# Reading a helical interface: a small binder on IscX

The target is IscX, a small bacterial protein associated with iron-sulfur cluster assembly. The chain used here may be one domain of it.

Target sequence: MTRPIPHPASRFSWDNETAIVRALEAAYPRVSRFNLTPEKLEEMIRSLPGFMNGSGPPDDDIFNRLIIQWIDLDEDDDDGRWDAGA

The binder is an 86-residue minibinder, and its starting sequence is the first best design so far.

Starting binder: SARARRSFAVNWHVTQAAQAILAGMPVKPKDSADEIATSITRTAVSETRKRLAAEIGDAELEEILAKVEKDGLTIIRKLVRRKKRQ

Backbone model:
């Protein structure tokens, strides 16, 4: 009796940007976020565990918003000029 | 959607142009990352406009570039900060 029971991971789709970004961070910690082509980024998102491909991207800016959010997670802010945020 | 991919492709081209400019730029620890990033972003947007003018309709390209310039500044500021740390 050792077969693991499949658990549905948290299910998410294009309308949960926070979940996508967290999943990207967990799945691709070493991928360069500055050099991703549109085709590669979409492929990576659609391959995330728990991602549901019910419909296509909801608007024209979704990939730009996601990449910005993901890049914001990557960088530390030790540069003196940004230690207060914004 | 094709429009979402085009919007991110414009962002990708701006980022690629900015990386090329930054690679050839001496950046000193005391330089203002925000001033450098602003200057690079403006140039990268101009180069991208020229590169894509024949591939994307003028109105669509300008709409995308207006949005990407803000997002590109965020990305490019992080690239400049990374170079300053080197």
């Amino acid at each position: 009796m050792t077969r693991p029971i499949p658990h549905p991971a948290s299910r998410f789709s294009w309308d949960n940007e926070t979940a996508i970004v967290r999943a990207l961070e967990a799945a691709y910690p070493r991928v360069s976020r500055f050099n991703l082509t549109p085709e590669k980024l979409e492929e990576m998102i659609r391959s995330l565990p728990g991602f549901m491909n019910g419909s296509g991207p909801p608007d024209d800016d979704i990939f730009n918003r996601l990449i910005i959010q993901w890049i914001d997670l990557d960088e530390d802010d030790d540069d003196g000029r940004w230690d207060a945020g914004a | 959607s094709a429009r979402a991919r085009r919007s991110f492709a414009v962002n990708w081209h701006v980022t690629q142009a900015a990386q090329a400019i930054l690679a050839g730029m001496p950046v000193k620890p005391k330089d203002s990352a925000d001033e450098i990033a602003t200057s690079i972003t403006r140039t990268a947007v101009s180069e991208t406009r020229k590169r894509l003018a024949a591939e994307i309709g003028d109105a669509e390209l300008e709409e995308i570039l207006a949005k990407v310039e803000k997002d590109g500044l965020t990305i490019i500021r992080k690239l400049v900060r990374r170079k300053k740390r080197q």

Every structure and every outcome below, including the direction of each change in binding, comes from computation; none has been checked by experiment.

The site on the target has two characters. One is greasy: Phe34 and Leu36 in a loop, Pro38 and Leu41 at the start of a helix, and Phe63, Ile67, Ile68 and Ile71 along another helix. The other is acidic: Glu39, Glu42, Asp60, Asp61, Asp72, Asp74 and Glu75 lie around and between the greasy residues.

The starting binder meets this site with helix 1 and helix 3. Helix 1 brings Phe8 and Trp12, flanked by Arg3, Arg5 and several polar residues. Helix 3 brings Ile75 and Leu79, along with Lys67, Lys78, Arg82 and Arg85. Helix 2 makes no steady contact with the target. In each round, one or more swaps are made on the best design so far, and the result either replaces that design or is set aside.

## Helix 1 and the distant helix 2

The first round makes the swap F8Q, in the middle of the binder's helix 1. It is strongly disfavored by the calculation, and the best design so far stays as it is. Phe8 sits among the target's Thr37, Pro38, Leu41, Phe63, Asn64 and Ile67. With Gln8 the model finds no reliable placement for the binder, so there are no new contacts to read. A likely reason is that glutamine has no aromatic ring to fill this largely greasy pocket.

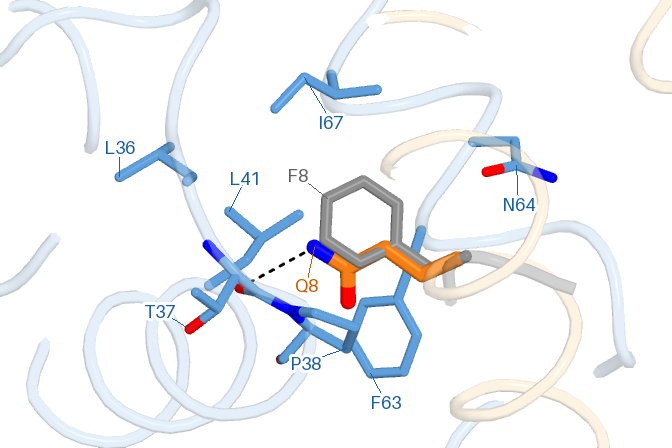
Close-up of F8Q, with the old side chain in gray, the new one in orange, and target residues Leu36, Thr37, Pro38, Leu41, Phe63, Asn64 and Ile67 in blue. In every panel, a dashed line is a polar contact in that particular model; some don't hold up in repeat predictions, and the text doesn't count them.

Next comes D34E, in helix 2. The swap is predicted to be harmless, with no real change in rank, and it is not carried forward. Neither Asp34 nor Glu34 holds a steady contact with the target. Both side chains are also acidic, so little changes in charge.

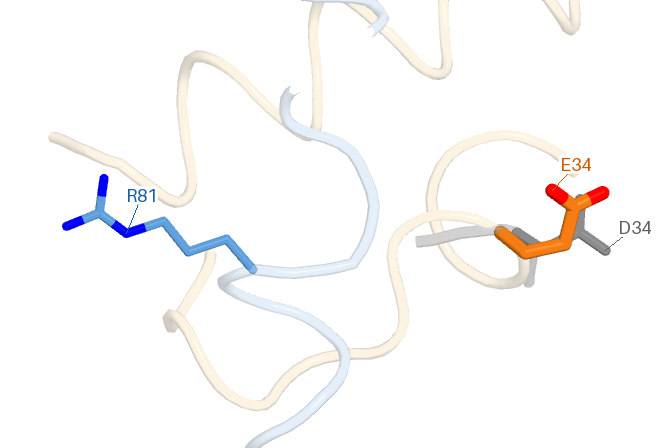
Close-up of D34E, with the target's Arg81 drawn.

The following round tests R3I, near the start of helix 1. It underperforms in silico, and Arg3 is kept. Arg3 packs against the target's Asp60 and forms a salt bridge with it. Ile3 still touches Asp60 but cannot pair with its charge, which probably accounts for the loss.

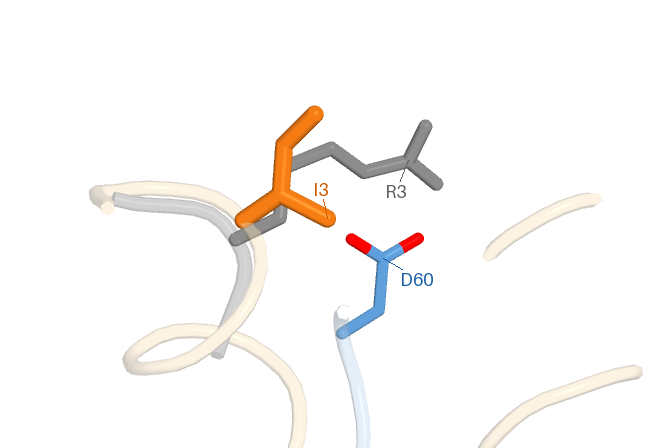
Close-up of R3I, with the target's Asp60 drawn.

A33E returns to helix 2. The calculation neither favors nor disfavors it, and the best design so far is unchanged. Position 33 has no steady target contact with either residue. Elsewhere, the binder's Arg82 no longer forms its salt bridge with the target's Asp74, but that difference comes with no clear change in rank.

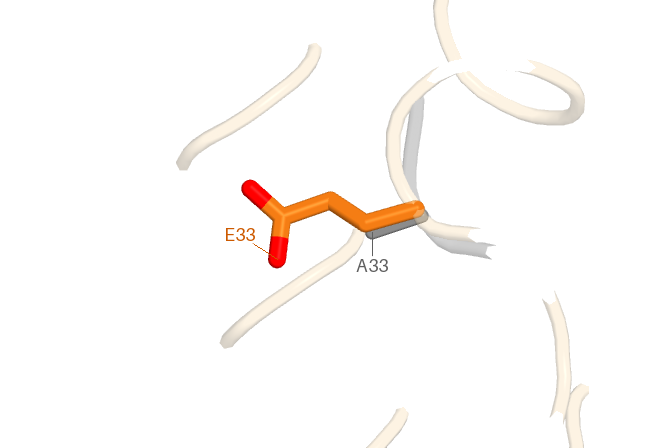
Close-up of A33E, with the old binder laid onto the new pose and no target residue close enough to be drawn.

Q19V lies further along helix 1. This swap is predicted to be very harmful, and Gln19 stays. The Gln19 side chain hydrogen-bonds to the backbone of the target's Phe34 and also to Asn35. With Val19 the predicted complex is no longer dependable. Valine's side chain cannot form hydrogen bonds, so losing those links is a plausible cause.

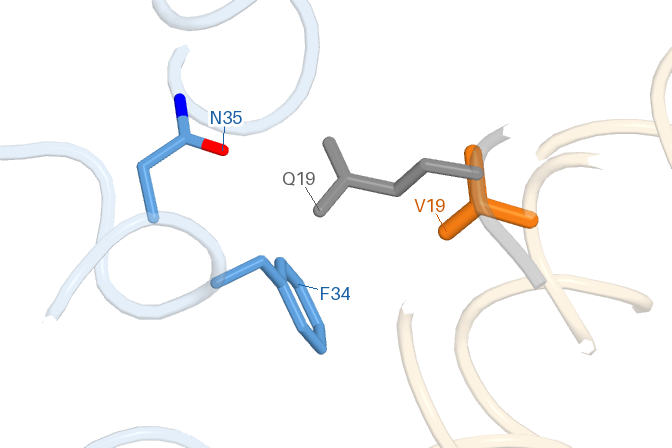
Close-up of Q19V, with the target's Phe34 and Asn35 drawn.

## The charged start of helix 3 and the center of helix 1

K67F is at the start of the contacting stretch of helix 3. It is disfavored by the calculation, and Lys67 remains. Lys67 packs against the target's Asp61 and forms a salt bridge with it. Phe67 keeps the packing but has no charge to offer the aspartate, which may explain the drop.

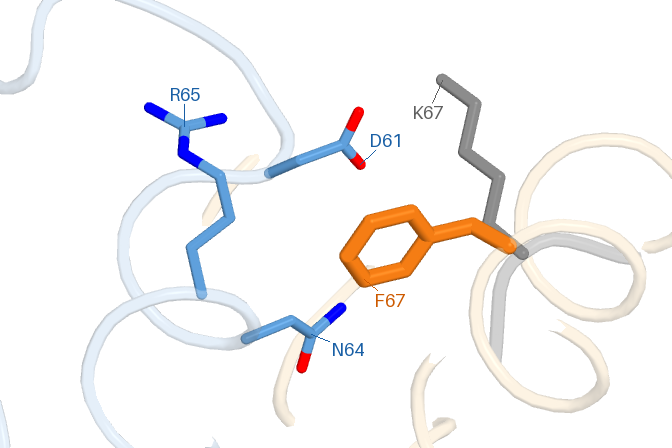
Close-up of K67F, with the target's Asp61, Asn64 and Arg65 drawn.

The next round goes back to position 8 with F8Y. It outperforms the best design so far in silico and takes its place, so Tyr8 is carried forward. Tyr8 still packs on the target's Thr37, Pro38, Leu41, Phe63 and Ile67, though its packing on Asn64 is gone. Its side chain also gains a hydrogen bond to the backbone of Leu36. The likely advantage is that tyrosine keeps the aromatic ring and adds a polar group.

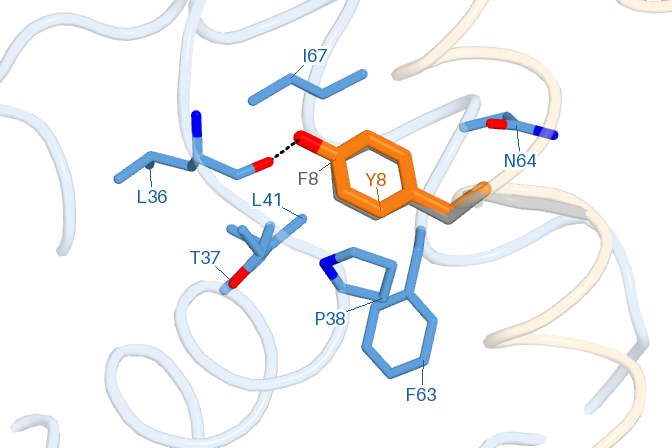
Close-up of F8Y, with the target's Leu36, Thr37, Pro38, Leu41, Phe63, Asn64 and Ile67 drawn.

A9P/L79K pairs a swap in helix 1 with one in helix 3. Together they are strongly disfavored, and neither is kept. Ala9 makes only slight contact with the target's Pro38, while Leu79 packs on Phe34. The double variant gives no trustworthy pose. Proline tends to disrupt helices and lysine puts a charge where a greasy side chain was, but this round cannot say which swap matters more.

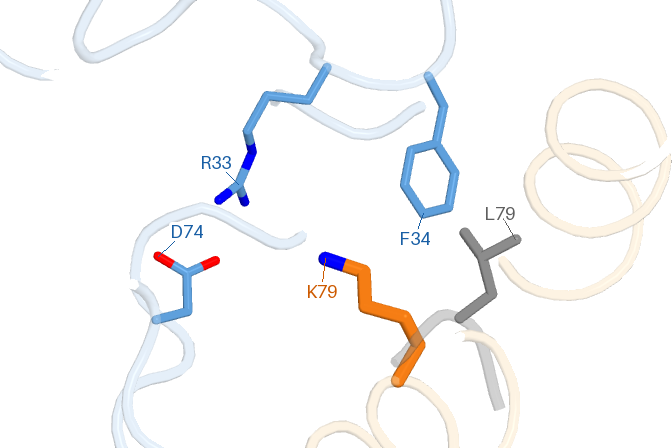
Close-up of L79K, with the target's Arg33, Phe34 and Asp74 drawn.

## Along helix 3, and back to helices 1 and 2

K78H is in helix 3. It is predicted to be harmless, landing level with the best design so far, which is retained. Lys78 packs on the target's Phe34, Ile71, Asp72 and Asp77 and forms a salt bridge with Asp77. His78 keeps Phe34 and Ile71 and hydrogen-bonds to Asp72 instead. One polar link to an acidic residue seems to stand in for another. The binder's Trp12 also picks up packing on Leu36.

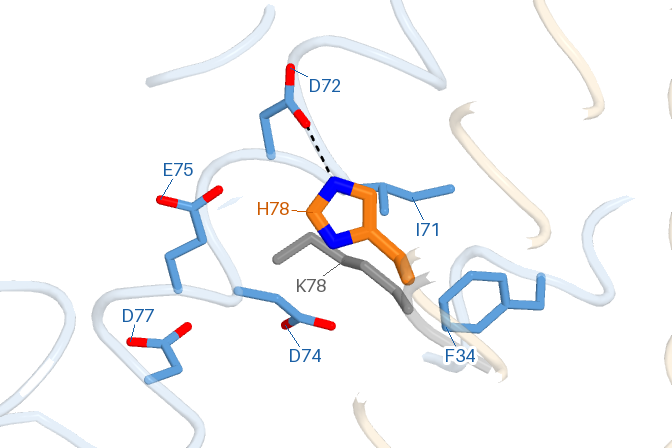
Close-up of K78H, with the target's Phe34, Ile71, Asp72, Asp74, Glu75 and Asp77 drawn.

S7H/I75F again joins helix 1 to helix 3. The pair is predicted to be very harmful and is set aside. Ser7 hydrogen-bonds to the target's Asn64, and Ile75 packs on Phe34, Ile68 and Ile71. With both replaced, the model loses its confident placement. Both new side chains are bulkier than the old ones, so crowding is possible, but the round does not separate their effects.

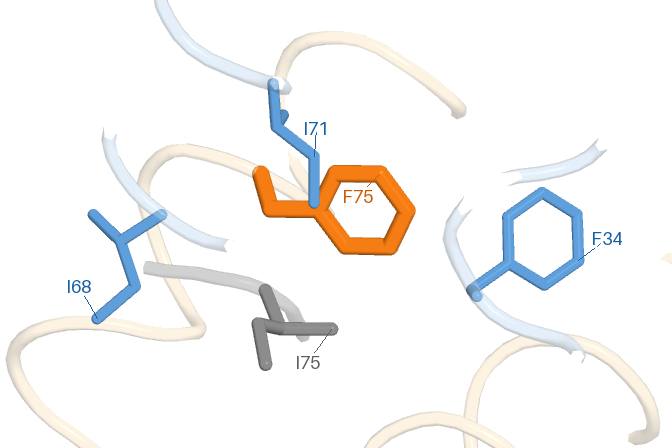
Close-up of I75F, with the target's Phe34, Ile68 and Ile71 drawn.

A53R is in helix 2. The calculation sees no meaningful difference, and Ala53 stays. Neither residue holds a steady contact with the target. Trp12 gains packing on the target's Leu36, yet the rank does not follow.

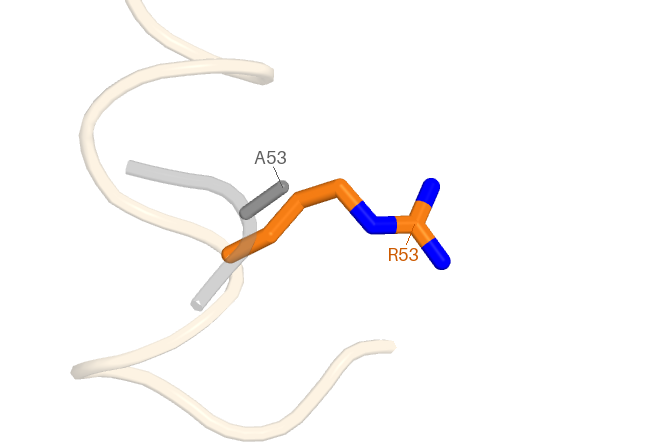
Close-up of A53R, with no target residue close enough to be drawn.

Y8F/T15A makes two swaps in helix 1, one of which restores the original Phe8. The combination is strongly disfavored, so Tyr8 and Thr15 both stay. Tyr8 brings its packing and its hydrogen bond to the Leu36 backbone; Thr15 packs on Phe34. The double variant has no dependable pose. Losing the tyrosine's polar group may contribute, but Phe8 gave a readable complex in the starting design, and T15A is never tested alone. The cause stays open.

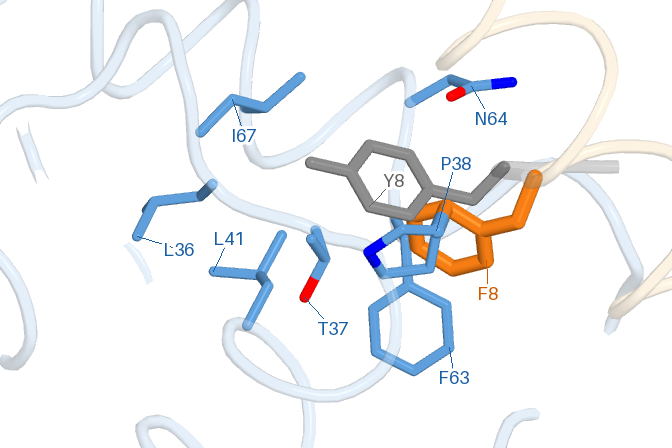
Close-up of Y8F, with the target's Leu36, Thr37, Pro38, Leu41, Phe63, Asn64 and Ile67 drawn.

K67R revisits the start of helix 3. It is predicted to be harmless, about equal to the best design so far, and Lys67 is retained. Arg67 packs on the target's Asp61 and keeps the salt bridge, as expected when one positive side chain replaces another. Lys78 also gains a salt bridge with Asp72, without a clear benefit.

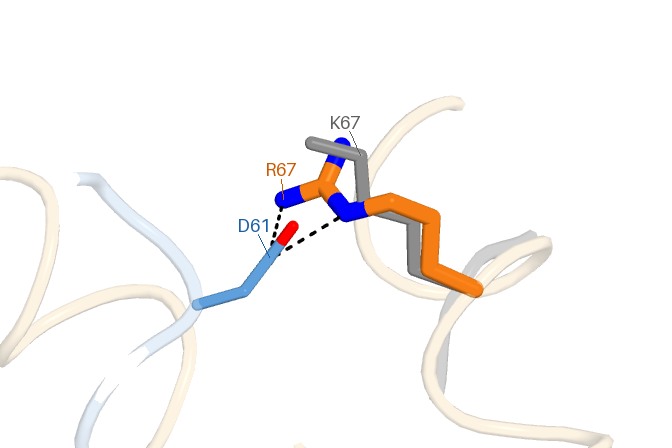
Close-up of K67R, with the target's Asp61 drawn.

## The middle of helix 1 and the greasy side of helix 3

A9F/W12Y changes two positions in helix 1. The pair is favored by the calculation, and both swaps are carried forward. Ala9 only grazes the target's Pro38, whereas Phe9 packs on it properly. Trp12 packs on Thr37 and hydrogen-bonds to the backbone of Asn35; Tyr12 gives up that bond but packs on Asn35, Leu36 and Thr37. Gln19 also gains a hydrogen bond to the Phe34 backbone. Broader packing is a reasonable explanation, though credit cannot be divided between the swaps.

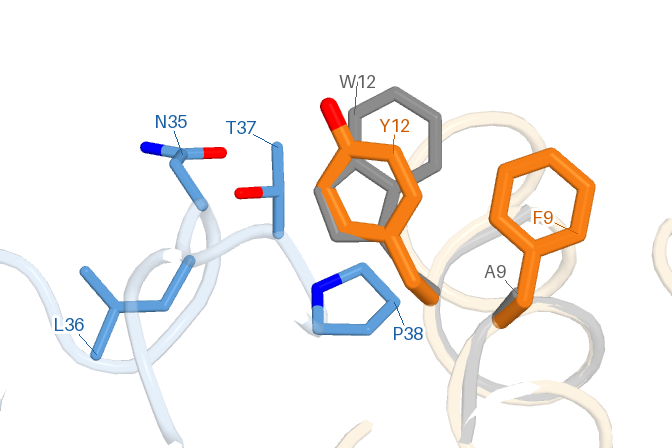
Close-up of W12Y and A9F, with the target's Asn35, Leu36, Thr37 and Pro38 drawn.

N11L sits between those two positions. It outperforms the best design so far in silico and replaces it. Asn11 packs on the target's Asn64 and hydrogen-bonds to it; Leu11 keeps only the packing. Elsewhere, Lys78 loses its packing on Phe34. The listed contacts therefore do not explain the predicted gain.

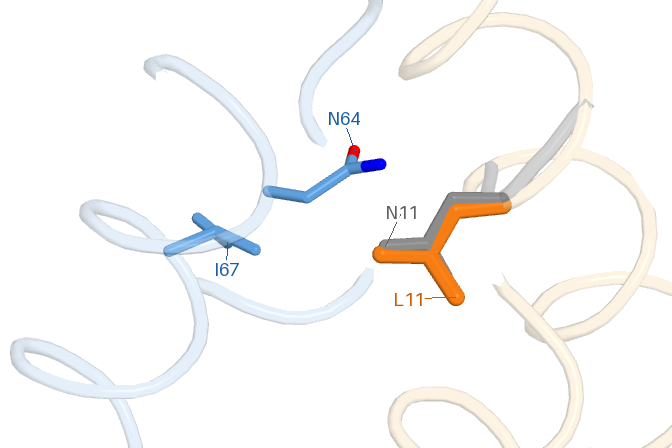
Close-up of N11L, with the target's Asn64 and Ile67 drawn.

T74M is in helix 3. It ranks about level with the best design so far, so it is predicted to be harmless and Thr74 stays. Thr74 packs on the target's Ile68; Met74 does too, and also reaches Asp72. The extra packing brings no clear predicted benefit.

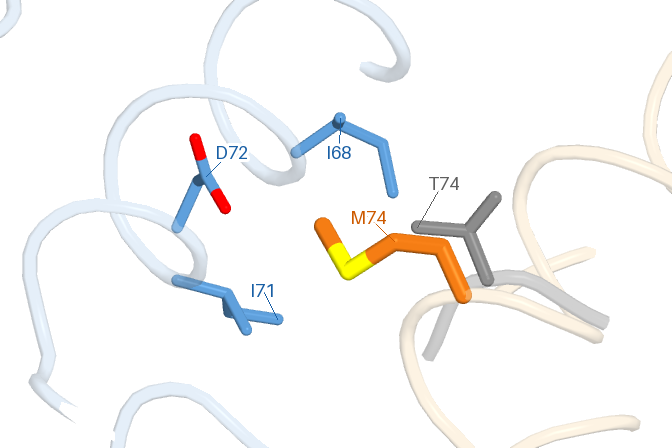
Close-up of T74M, with the target's Ile68, Ile71 and Asp72 drawn.

The overall best is therefore the design carrying F8Y, A9F/W12Y and N11L. It is predicted to be far better than the starting binder, with a confident modelled interface.

Final binder: SARARRSYFVLYHVTQAAQAILAGMPVKPKDSADEIATSITRTAVSETRKRLAAEIGDAELEEILAKVEKDGLTIIRKLVRRKKRQ

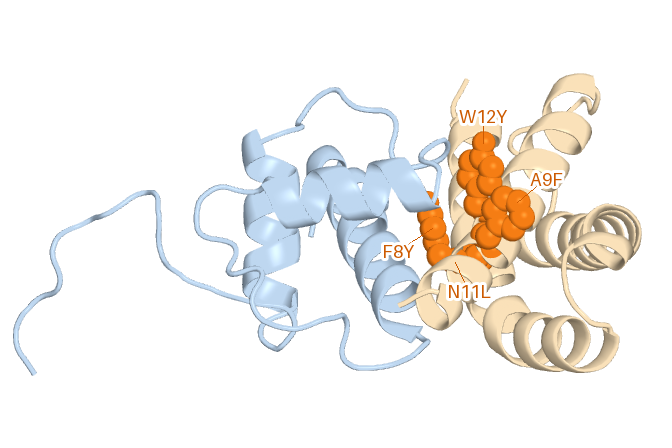
The whole final complex, with the target in pale blue, the binder in pale orange, and the side chains that differ from the start as orange spheres.

## What this target wants from a binder

The predictions favor an aromatic residue at position 8, among Leu36, Pro38, Leu41, Phe63 and Ile67 of the target. Tyrosine is preferred to phenylalanine, and glutamine is best avoided. Nearby, Phe9 and Tyr12 are favored as a pair, with their separate shares unknown. Leu11 is favored too, for reasons the contacts leave unclear.

Around this greasy center, the acidic residues call for matching charge. Arginine suits position 3, facing Asp60, and either lysine or arginine suits position 67, facing Asp61; greasy replacements at both are disfavored. Position 78 tolerates lysine or histidine near the acidic stretch of the target. Position 19 calls for a side chain that can hydrogen-bond to the Phe34 loop, as glutamine does and valine cannot.

On helix 3, Ile75 and Leu79 cover Phe34 and its greasy neighbors, while position 74 accepts threonine or methionine. Keeping Ser7, Thr15, Ile75 and Leu79 is the cautious choice, since their replacements failed in the calculation only as parts of pairs. Proline at position 9 carries the same doubt, although a helix gives general reason to avoid it. The swaps tried at positions 33, 34 and 53, away from the target, make little predicted difference, so the interface-facing sides of helices 1 and 3 deserve the most attention.